Interviewer: The target is an MmcQ/YjbR family DNA-binding protein from Pseudomonadota, possibly just one domain of it. Its sequence is MNLKRYNQYCRSKHASTYVNQWGGSDVWKIGGKVFALARVDKNDILGISFKTSEANFYFLREKDNYRPAPYLASRGMLWIQYYDSTLKHSLATDSDPIIDEELAYYLDESYRLVSLNLTKKLQRELGLI

The starting design, a 63-residue helical minibinder, is DERRKFIEGILDMIEEINPRGKKFVERLRAKGASPEVVLKLYIRASRGIEVTEEDIEREKRAA

The two are predicted to dock like this:
Amino acid sequence: MNLKRYNQYCRSKHASTYVNQWGGSDVWKIGGKVFALARVDKNDILGISFKTSEANFYFLREKDNYRPAPYLASRGMLWIQYYDSTLKHSLATDSDPIIDEELAYYLDESYRLVSLNLTKKLQRELGLI
Amino acid sequence: DERRKFIEGILDMIEEINPRGKKFVERLRAKGASPEVVLKLYIRASRGIEVTEEDIEREKRAA
Repeated sequence: MNLKRYNQYCRSKHASTYVNQWGGSDVWKIGGKVFALARVDKNDILGISFKTSEANFYFLREKDNYRPAPYLASRGMLWIQYYDSTLKHSLATDSDPIIDEELAYYLDESYRLVSLNLTKKLQRELGLI
Repeated sequence: DERRKFIEGILDMIEEINPRGKKFVERLRAKGASPEVVLKLYIRASRGIEVTEEDIEREKRAA
């Protein structure tokens, strides 16, 4: 998933909001809470970070091109980054549809997990329940 | 200055996403630690390494 597709996908999530912050990160929120962030690093590599379940955290940290999210992953903080060091962001390349579908699943899970932690009142106001 | 700006962005992210990280960052800033010192000590704490008051003062002097 390139940065354009990441933003398009996150924008498609019901009631999601966008902000560019933290020194050039593309940040997506639900109910004011971050469910995804993406940043191009100094190596011209796109990193996409998201929240996971405990089971998905332990699975993904052993999977190629996934790792505990830099600065965010710690005890009790289940955040994973997709980071493929073979793919330069500045090079306009097609994305792998298998990887895109996989990332969409985990972005959906992050959106769901973050939504469930909102108050029931806020969930109803946003049309999540 | 570019490095400082990057580190400030990381600290802001930690503060927004991680409540324990927010308390840690706020405490160290209040003690006069630079962004670089705060991030260095945060990384140690996130790995389970104890960060003492002596550690904070030592890193501030070295900065």

Where does it sit?

Designer: Across target strands carrying Q21, K29, V34, L37, R39 and W79, and loops carrying W22 and the stretch from P70 to M77. The binder's first helix supplies most contacts, while its third meets target Y71. All structures and binding effects here come from computation, not measurement.

Interviewer: What does G9N+A45W+S46G do to binding?

Designer: It greatly strengthens predicted binding. In the first helix, N9 rests against target W22, which glycine only grazed. In the third, W45 lies against target R75 and hydrogen-bonds to it through its own backbone, where alanine made no lasting contact. G46 just brushes that loop, and binder N18 and R20 gain hydrogen bonds to the loop's backbone. Tryptophan's flat face suits arginine, though no edit is isolated. This variant becomes the template, the best design so far, on which further edits are made.

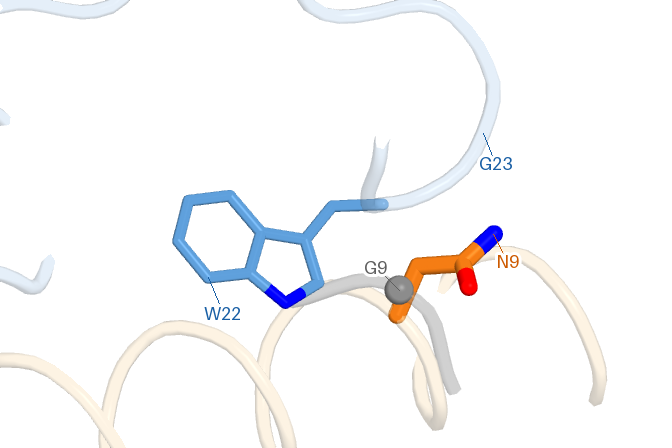
G9N beside target W22 and G23, with the old side chain gray, the new one orange and target residues blue. These views use one predicted model apiece and draw its polar contacts as dashes; a bond that most other predictions lack is treated as absent in the text.

Interviewer: What would you expect from I10Q+M13L+E16L+N18T?

Designer: Expect much weaker binding, with no reliable placement on the target. In the template, I10 and M13 cover hydrophobic target residues, E16 pairs with target Q21 and K29, and N18 bonds to the loop backbone. Leucine cannot supply glutamate's hydrogen bond or salt bridge, which may be part of the cost.

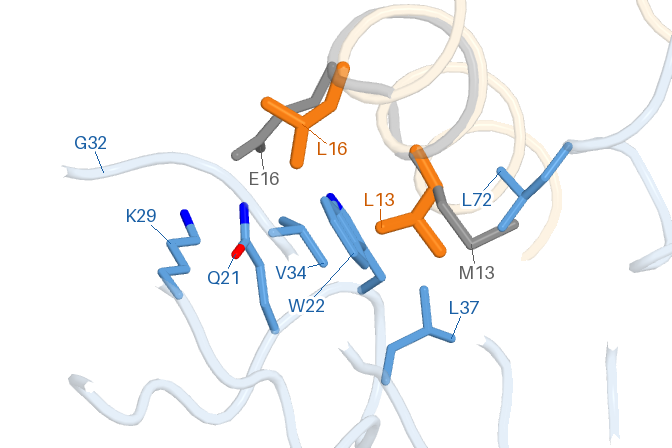
M13L+E16L laid onto the template's pose, near target Q21, W22, K29 and L72.

Interviewer: Does N9I+N18V+R20Q+G46Q make this a weaker binder?

Designer: Yes, far weaker in the prediction. I9 still meets target W22, but V18 and Q20 give up their predecessors' hydrogen bonds to the target loop. Q46 makes new ones, to the backbone of target Y71 and A73, yet binder M13 and I14 lose hold of Y71. The new bonds may come at the price of hydrophobic fit.

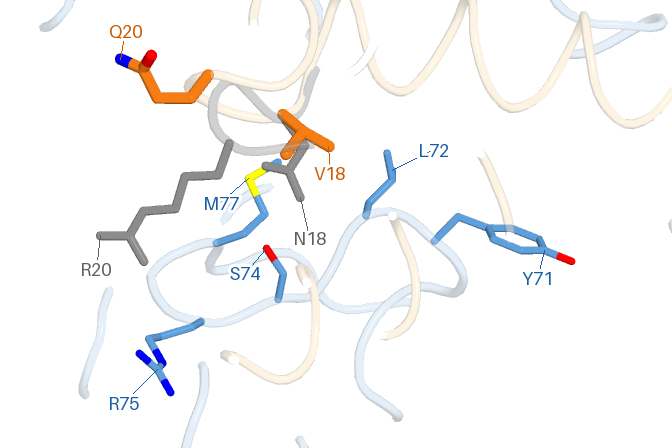
N18V+R20Q beside target L72, S74, R75 and M77.

Interviewer: Is binding worse or better with N9M+I10N+M13F+Y42D?

Designer: Much worse, most likely, and the model cannot settle on a pose. Binder I10, M13 and Y42 all lie against target Y71 in the template, with Y42 also bonding to its backbone. Small polar residues at 10 and 42 would plausibly leave that ring poorly covered.

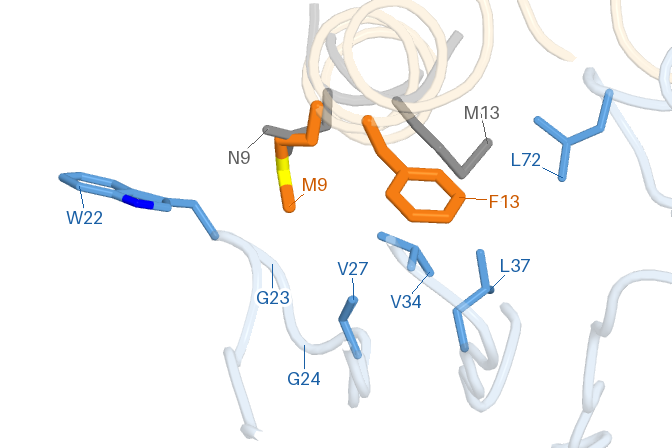
M13F+N9M near target W22, V34, L37 and L72.

Interviewer: How would N18S+I43N+E53D change engagement with the target?

Designer: It strengthens predicted engagement, and this becomes the template. The contacts don't explain why. S18, in the loop after the first helix, keeps touching target M77 but drops asparagine's hydrogen bonds. N43 only skims target Y71, where isoleucine sat against it, and position 53 stays off the interface.

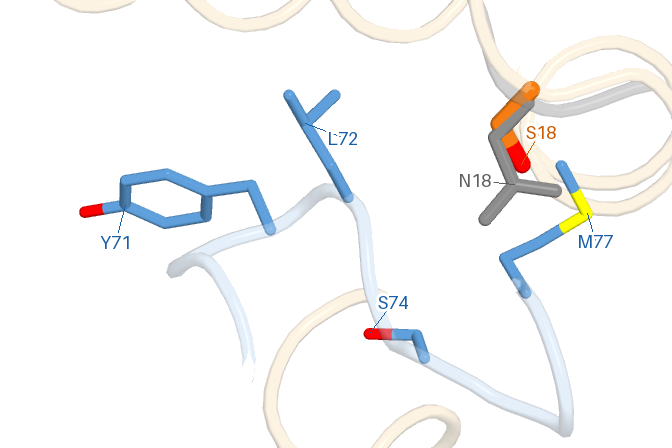
N18S beside target Y71, L72, S74 and M77.

Interviewer: What does N9A+E16Q+G48V+I49K do?

Designer: It sharply weakens predicted binding. A9 and Q16 both still meet target W22, but Q16 loses the salt bridge to target K29 and the hydrogen bond to Q21. In the binder's later loop, a backbone bond to target R75 shifts from position 49 to 48. Losing glutamate's charge is a likely contributor, and K49 also brings positive charge near R75.

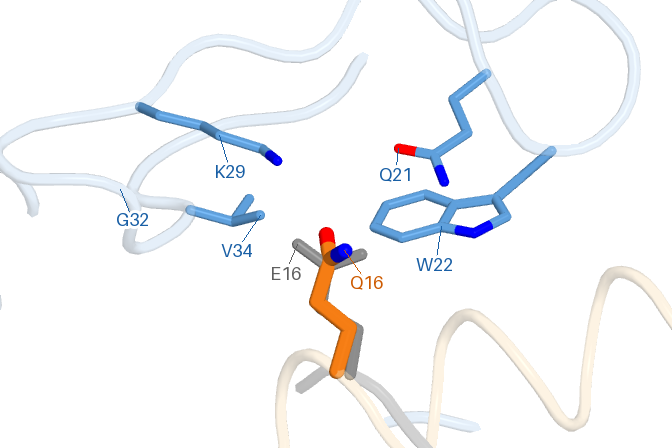
E16Q beside target Q21, W22 and K29.

Interviewer: What should I expect from N9E+I10L+R20N?

Designer: Expect considerably weaker binding. E9 adds a hydrogen bond to the backbone of target G23, and L10 keeps the contact with Y71. However, the shorter N20, in the second helix, hardly reaches target R75, whose backbone arginine bonded to. Binder E16 also loses its bond to Q21. Those losses may outweigh the gain.

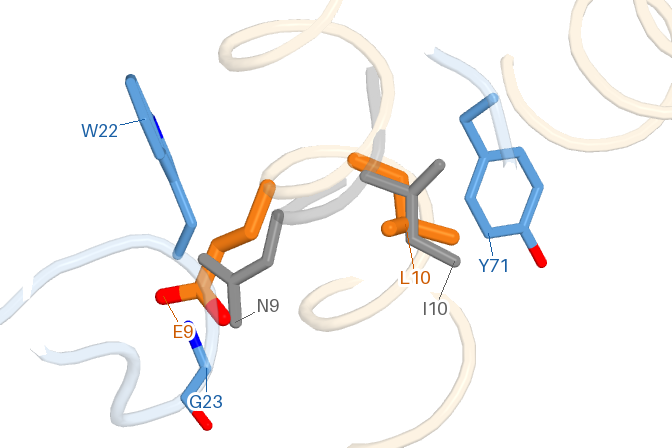
N9E+I10L beside target W22, G23 and Y71.

Interviewer: Is the binder weaker with D12A+I14V+G21A+R47A?

Designer: Not weaker; it is predicted to be stronger, and becomes the template. V14 meets target Y71 as isoleucine did, position 12 still only grazes W22, and binder positions 21 and 47 make no steady contact. No new contact accounts for the gain. Alanine favors helices, so a steadier binder is one possibility.

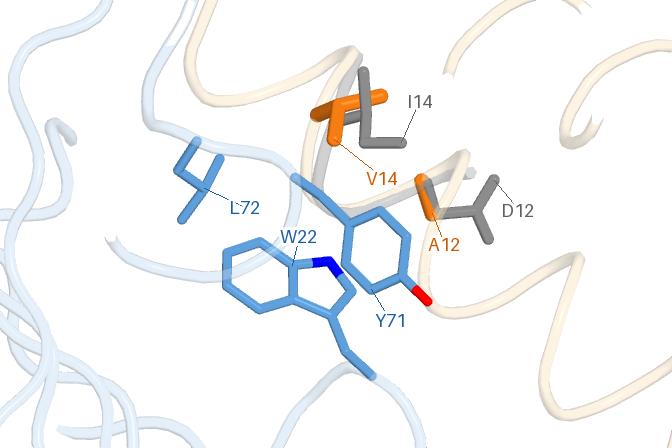
I14V+D12A near target W22, Y71 and L72.

Interviewer: Worse or better with A12V+M13W+V14Y+E16Y?

Designer: Far worse, most likely, with no trustworthy pose. Three large rings arrive on the contact face of the first helix. They may crowd the space that flexible M13 occupies among target W22, Y71 and L72, and tyrosine at 16 has no charge to offer target K29.

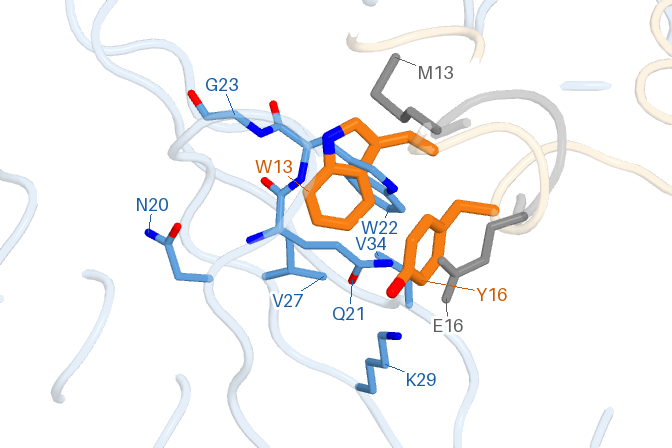
E16Y+M13W laid onto the template's pose, near target Q21, W22, K29 and V34.

Interviewer: How would F6L+I17L+L39A+E50Y affect engagement?

Designer: It greatly weakens modelled engagement. L17 keeps isoleucine's partners, target W22, V34, L72 and W79, and L6 gives up only a faint touch on target R39. The clearer losses are binder A39, too short to reach target Y71, and Y50, which forfeits the salt bridge that E50 makes with R75 in this template.

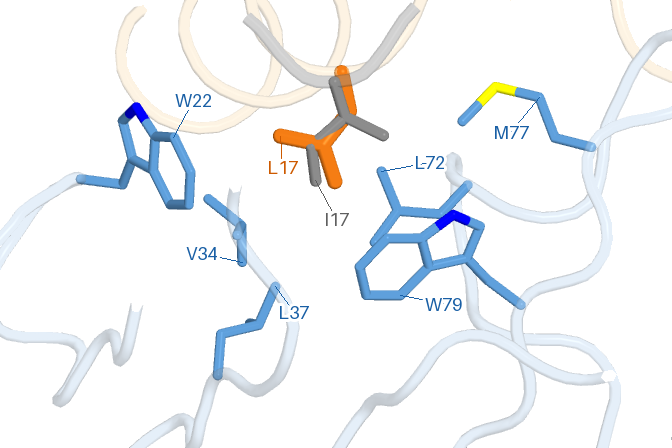
I17L among target W22, V34, L72 and W79.

Interviewer: What does F6H+M13R+L39V do to binding?

Designer: It weakens predicted binding severely, leaving the placement uncertain. Arginine would put a charge into the hydrophobic patch that M13 covers, which is probably costly. Valine also shortens the reach of binder position 39 toward target Y71.

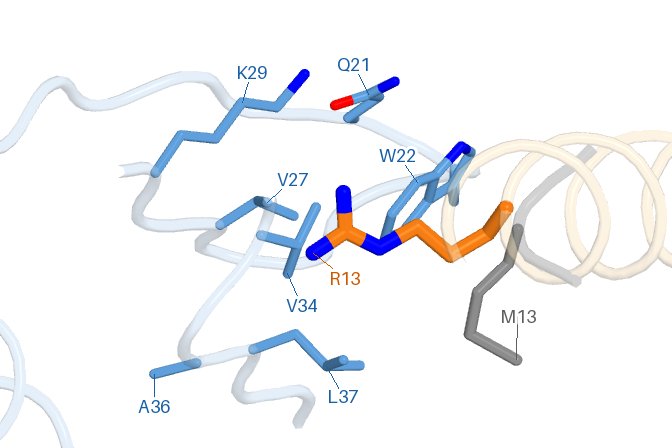
M13R laid onto the template's pose, near target W22, K29, V34 and L37.

Interviewer: What would you expect of M13W+V14Y+L39R+I49Y?

Designer: Expect much weaker binding, again without a dependable pose. Binder E16 is retained this time, so its loss is not needed for a bulky variant to fare badly. Crowding at 13 and 14 remains plausible, but so does the charge that replaces binder L39 beside target Y71.

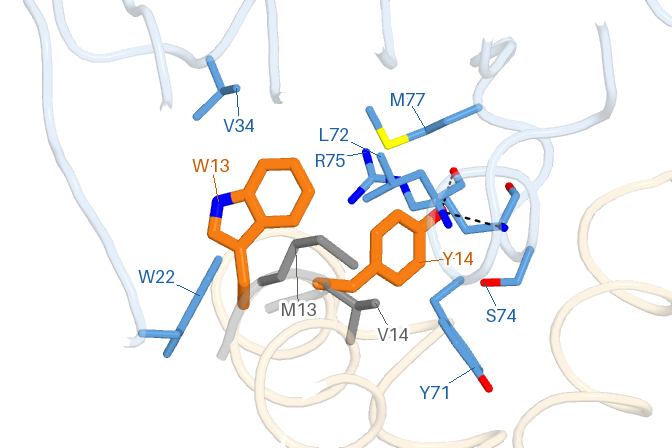
M13W+V14Y near target W22, Y71 and L72.

Interviewer: Would A12D+R20Y+N43I make it a weaker binder?

Designer: Yes, the prediction is weaker. I43 restores contact with target Y71, and D12 skims W22 much as alanine does. Y20 loses arginine's hydrogen bond and close contact with target R75. That may matter, although two edits also reverse parts of earlier improvements.

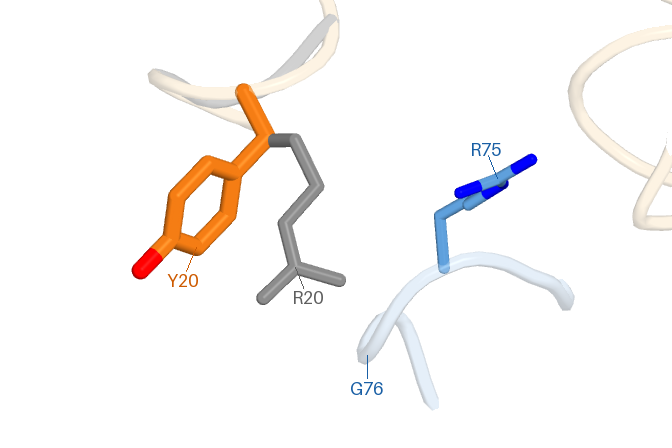
R20Y beside target R75 and G76.

Interviewer: Does binding get worse or better with M13I+S18D+E50H?

Designer: Much worse, most likely. I13 keeps target W22 and L72 but misses Y71, and H50 loses the salt bridge to R75. D18 still touches target M77. Binder E16 also loses Q21 and I17 loses W22, suggesting that the first helix sits less well, perhaps because branched isoleucine cannot follow methionine's path.

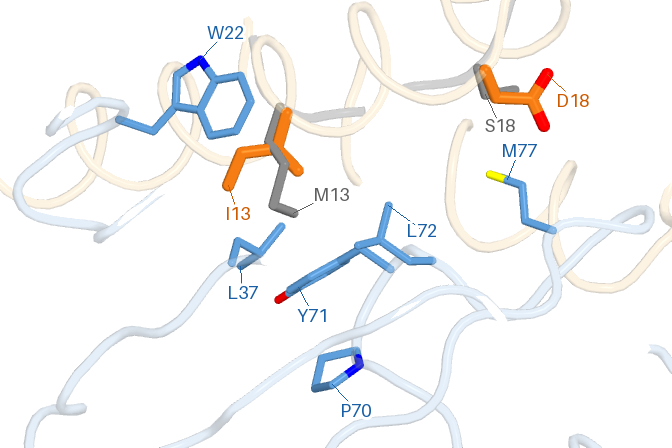
M13I+S18D near target W22, Y71, L72 and M77.

Interviewer: How would V14F+S18Q+G46Q change engagement?

Designer: It weakens predicted engagement substantially, and no convincing pose emerges. Each edit enlarges a small residue facing the target loop: V14 by Y71, S18 by M77, and G46 by S74 and R75. I infer that room is limited there, which also fits the earlier variant containing G46Q.

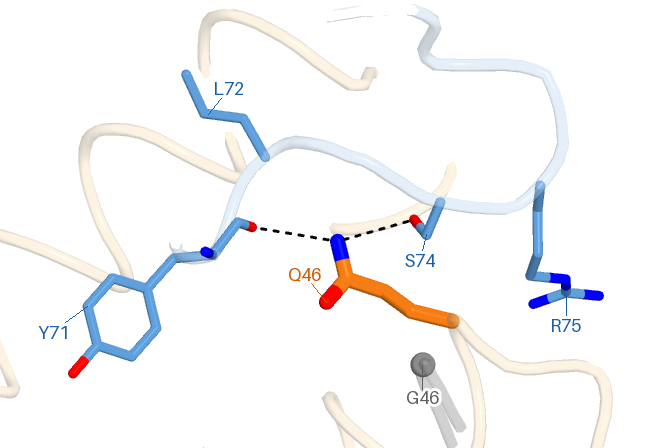
G46Q beside target Y71, L72, S74 and R75.

Interviewer: What does F6M+N9D+R20H do?

Designer: Nothing notable; predicted binding holds steady, and the template stays. M6 loses a marginal contact with target R39. D9 keeps W22 and adds a hydrogen bond to the backbone of G23. H20 loses arginine's hydrogen bond but stays against target R75. Either the changes offset each other, or staying close to R75 matters more than that bond.

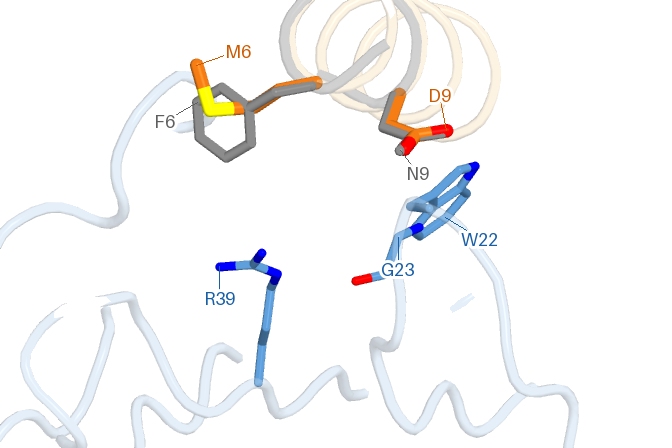
N9D+F6M near target W22, G23 and R39.

Interviewer: What would you expect with F6Y+E16N+E50D?

Designer: Expect far weaker binding, with the pose in doubt. N16 is shorter than glutamate and uncharged, so it cannot form the salt bridge with target K29. D50 keeps its charge but has less reach toward R75. Both pairings could suffer, though Y6 cannot be excluded as a cause.

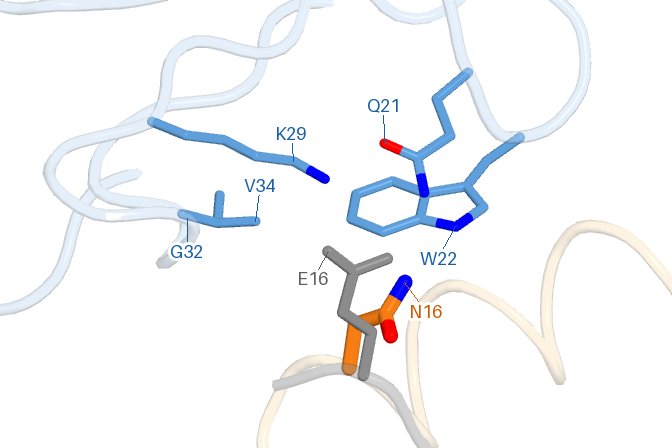
E16N laid onto the template's pose, near target Q21, W22 and K29.

Interviewer: Which design comes out best overall?

Designer: The template carrying G9N+A45W+S46G, N18S+I43N+E53D and D12A+I14V+G21A+R47A. It is predicted to bind far better than the start, with a confidently modelled interface. Its sequence is DERRKFIENILAMVEEISPRAKKFVERLRAKGASPEVVLKLYNRWGAGIEVTDEDIEREKRAA

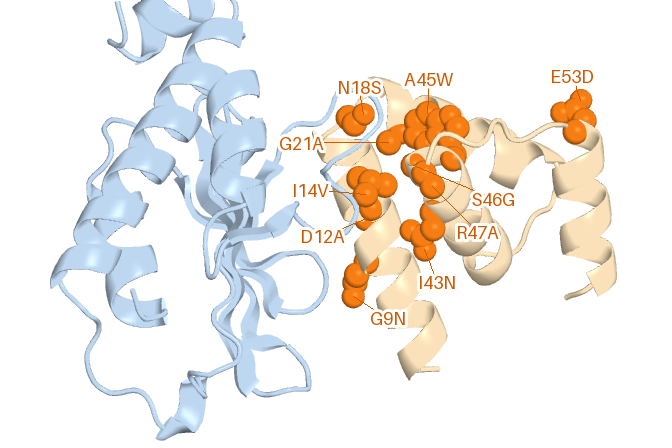
The final complex, with the target pale blue, the binder pale orange and side chains that differ from the start as orange spheres.

Interviewer: So what does this target want from a binder?

Designer: The predictions favor a hydrophobic center of moderate bulk. Binder M13 and I17 cover the patch around target W22 and L72, while I10, V14, L39 and Y42 surround target Y71, with Y42 bonding to its backbone. At the edges, they favor a small polar residue at 9 against W22, glutamate at 16 for K29 and Q21, and W45, E50 and R20, or perhaps histidine at 20, around target R75. Small residues suit binder positions 18 and 46.

They disfavor large rings at 13 and 14, charge in the hydrophobic center, and shortening L39. Every variant replacing M13, E16 or E50 is predicted to bind far worse, though always alongside other edits, so these are preferences inferred from combinations. Above all, they favor preserving the hydrophobic fit and both salt bridges over adding hydrogen bonds at their expense.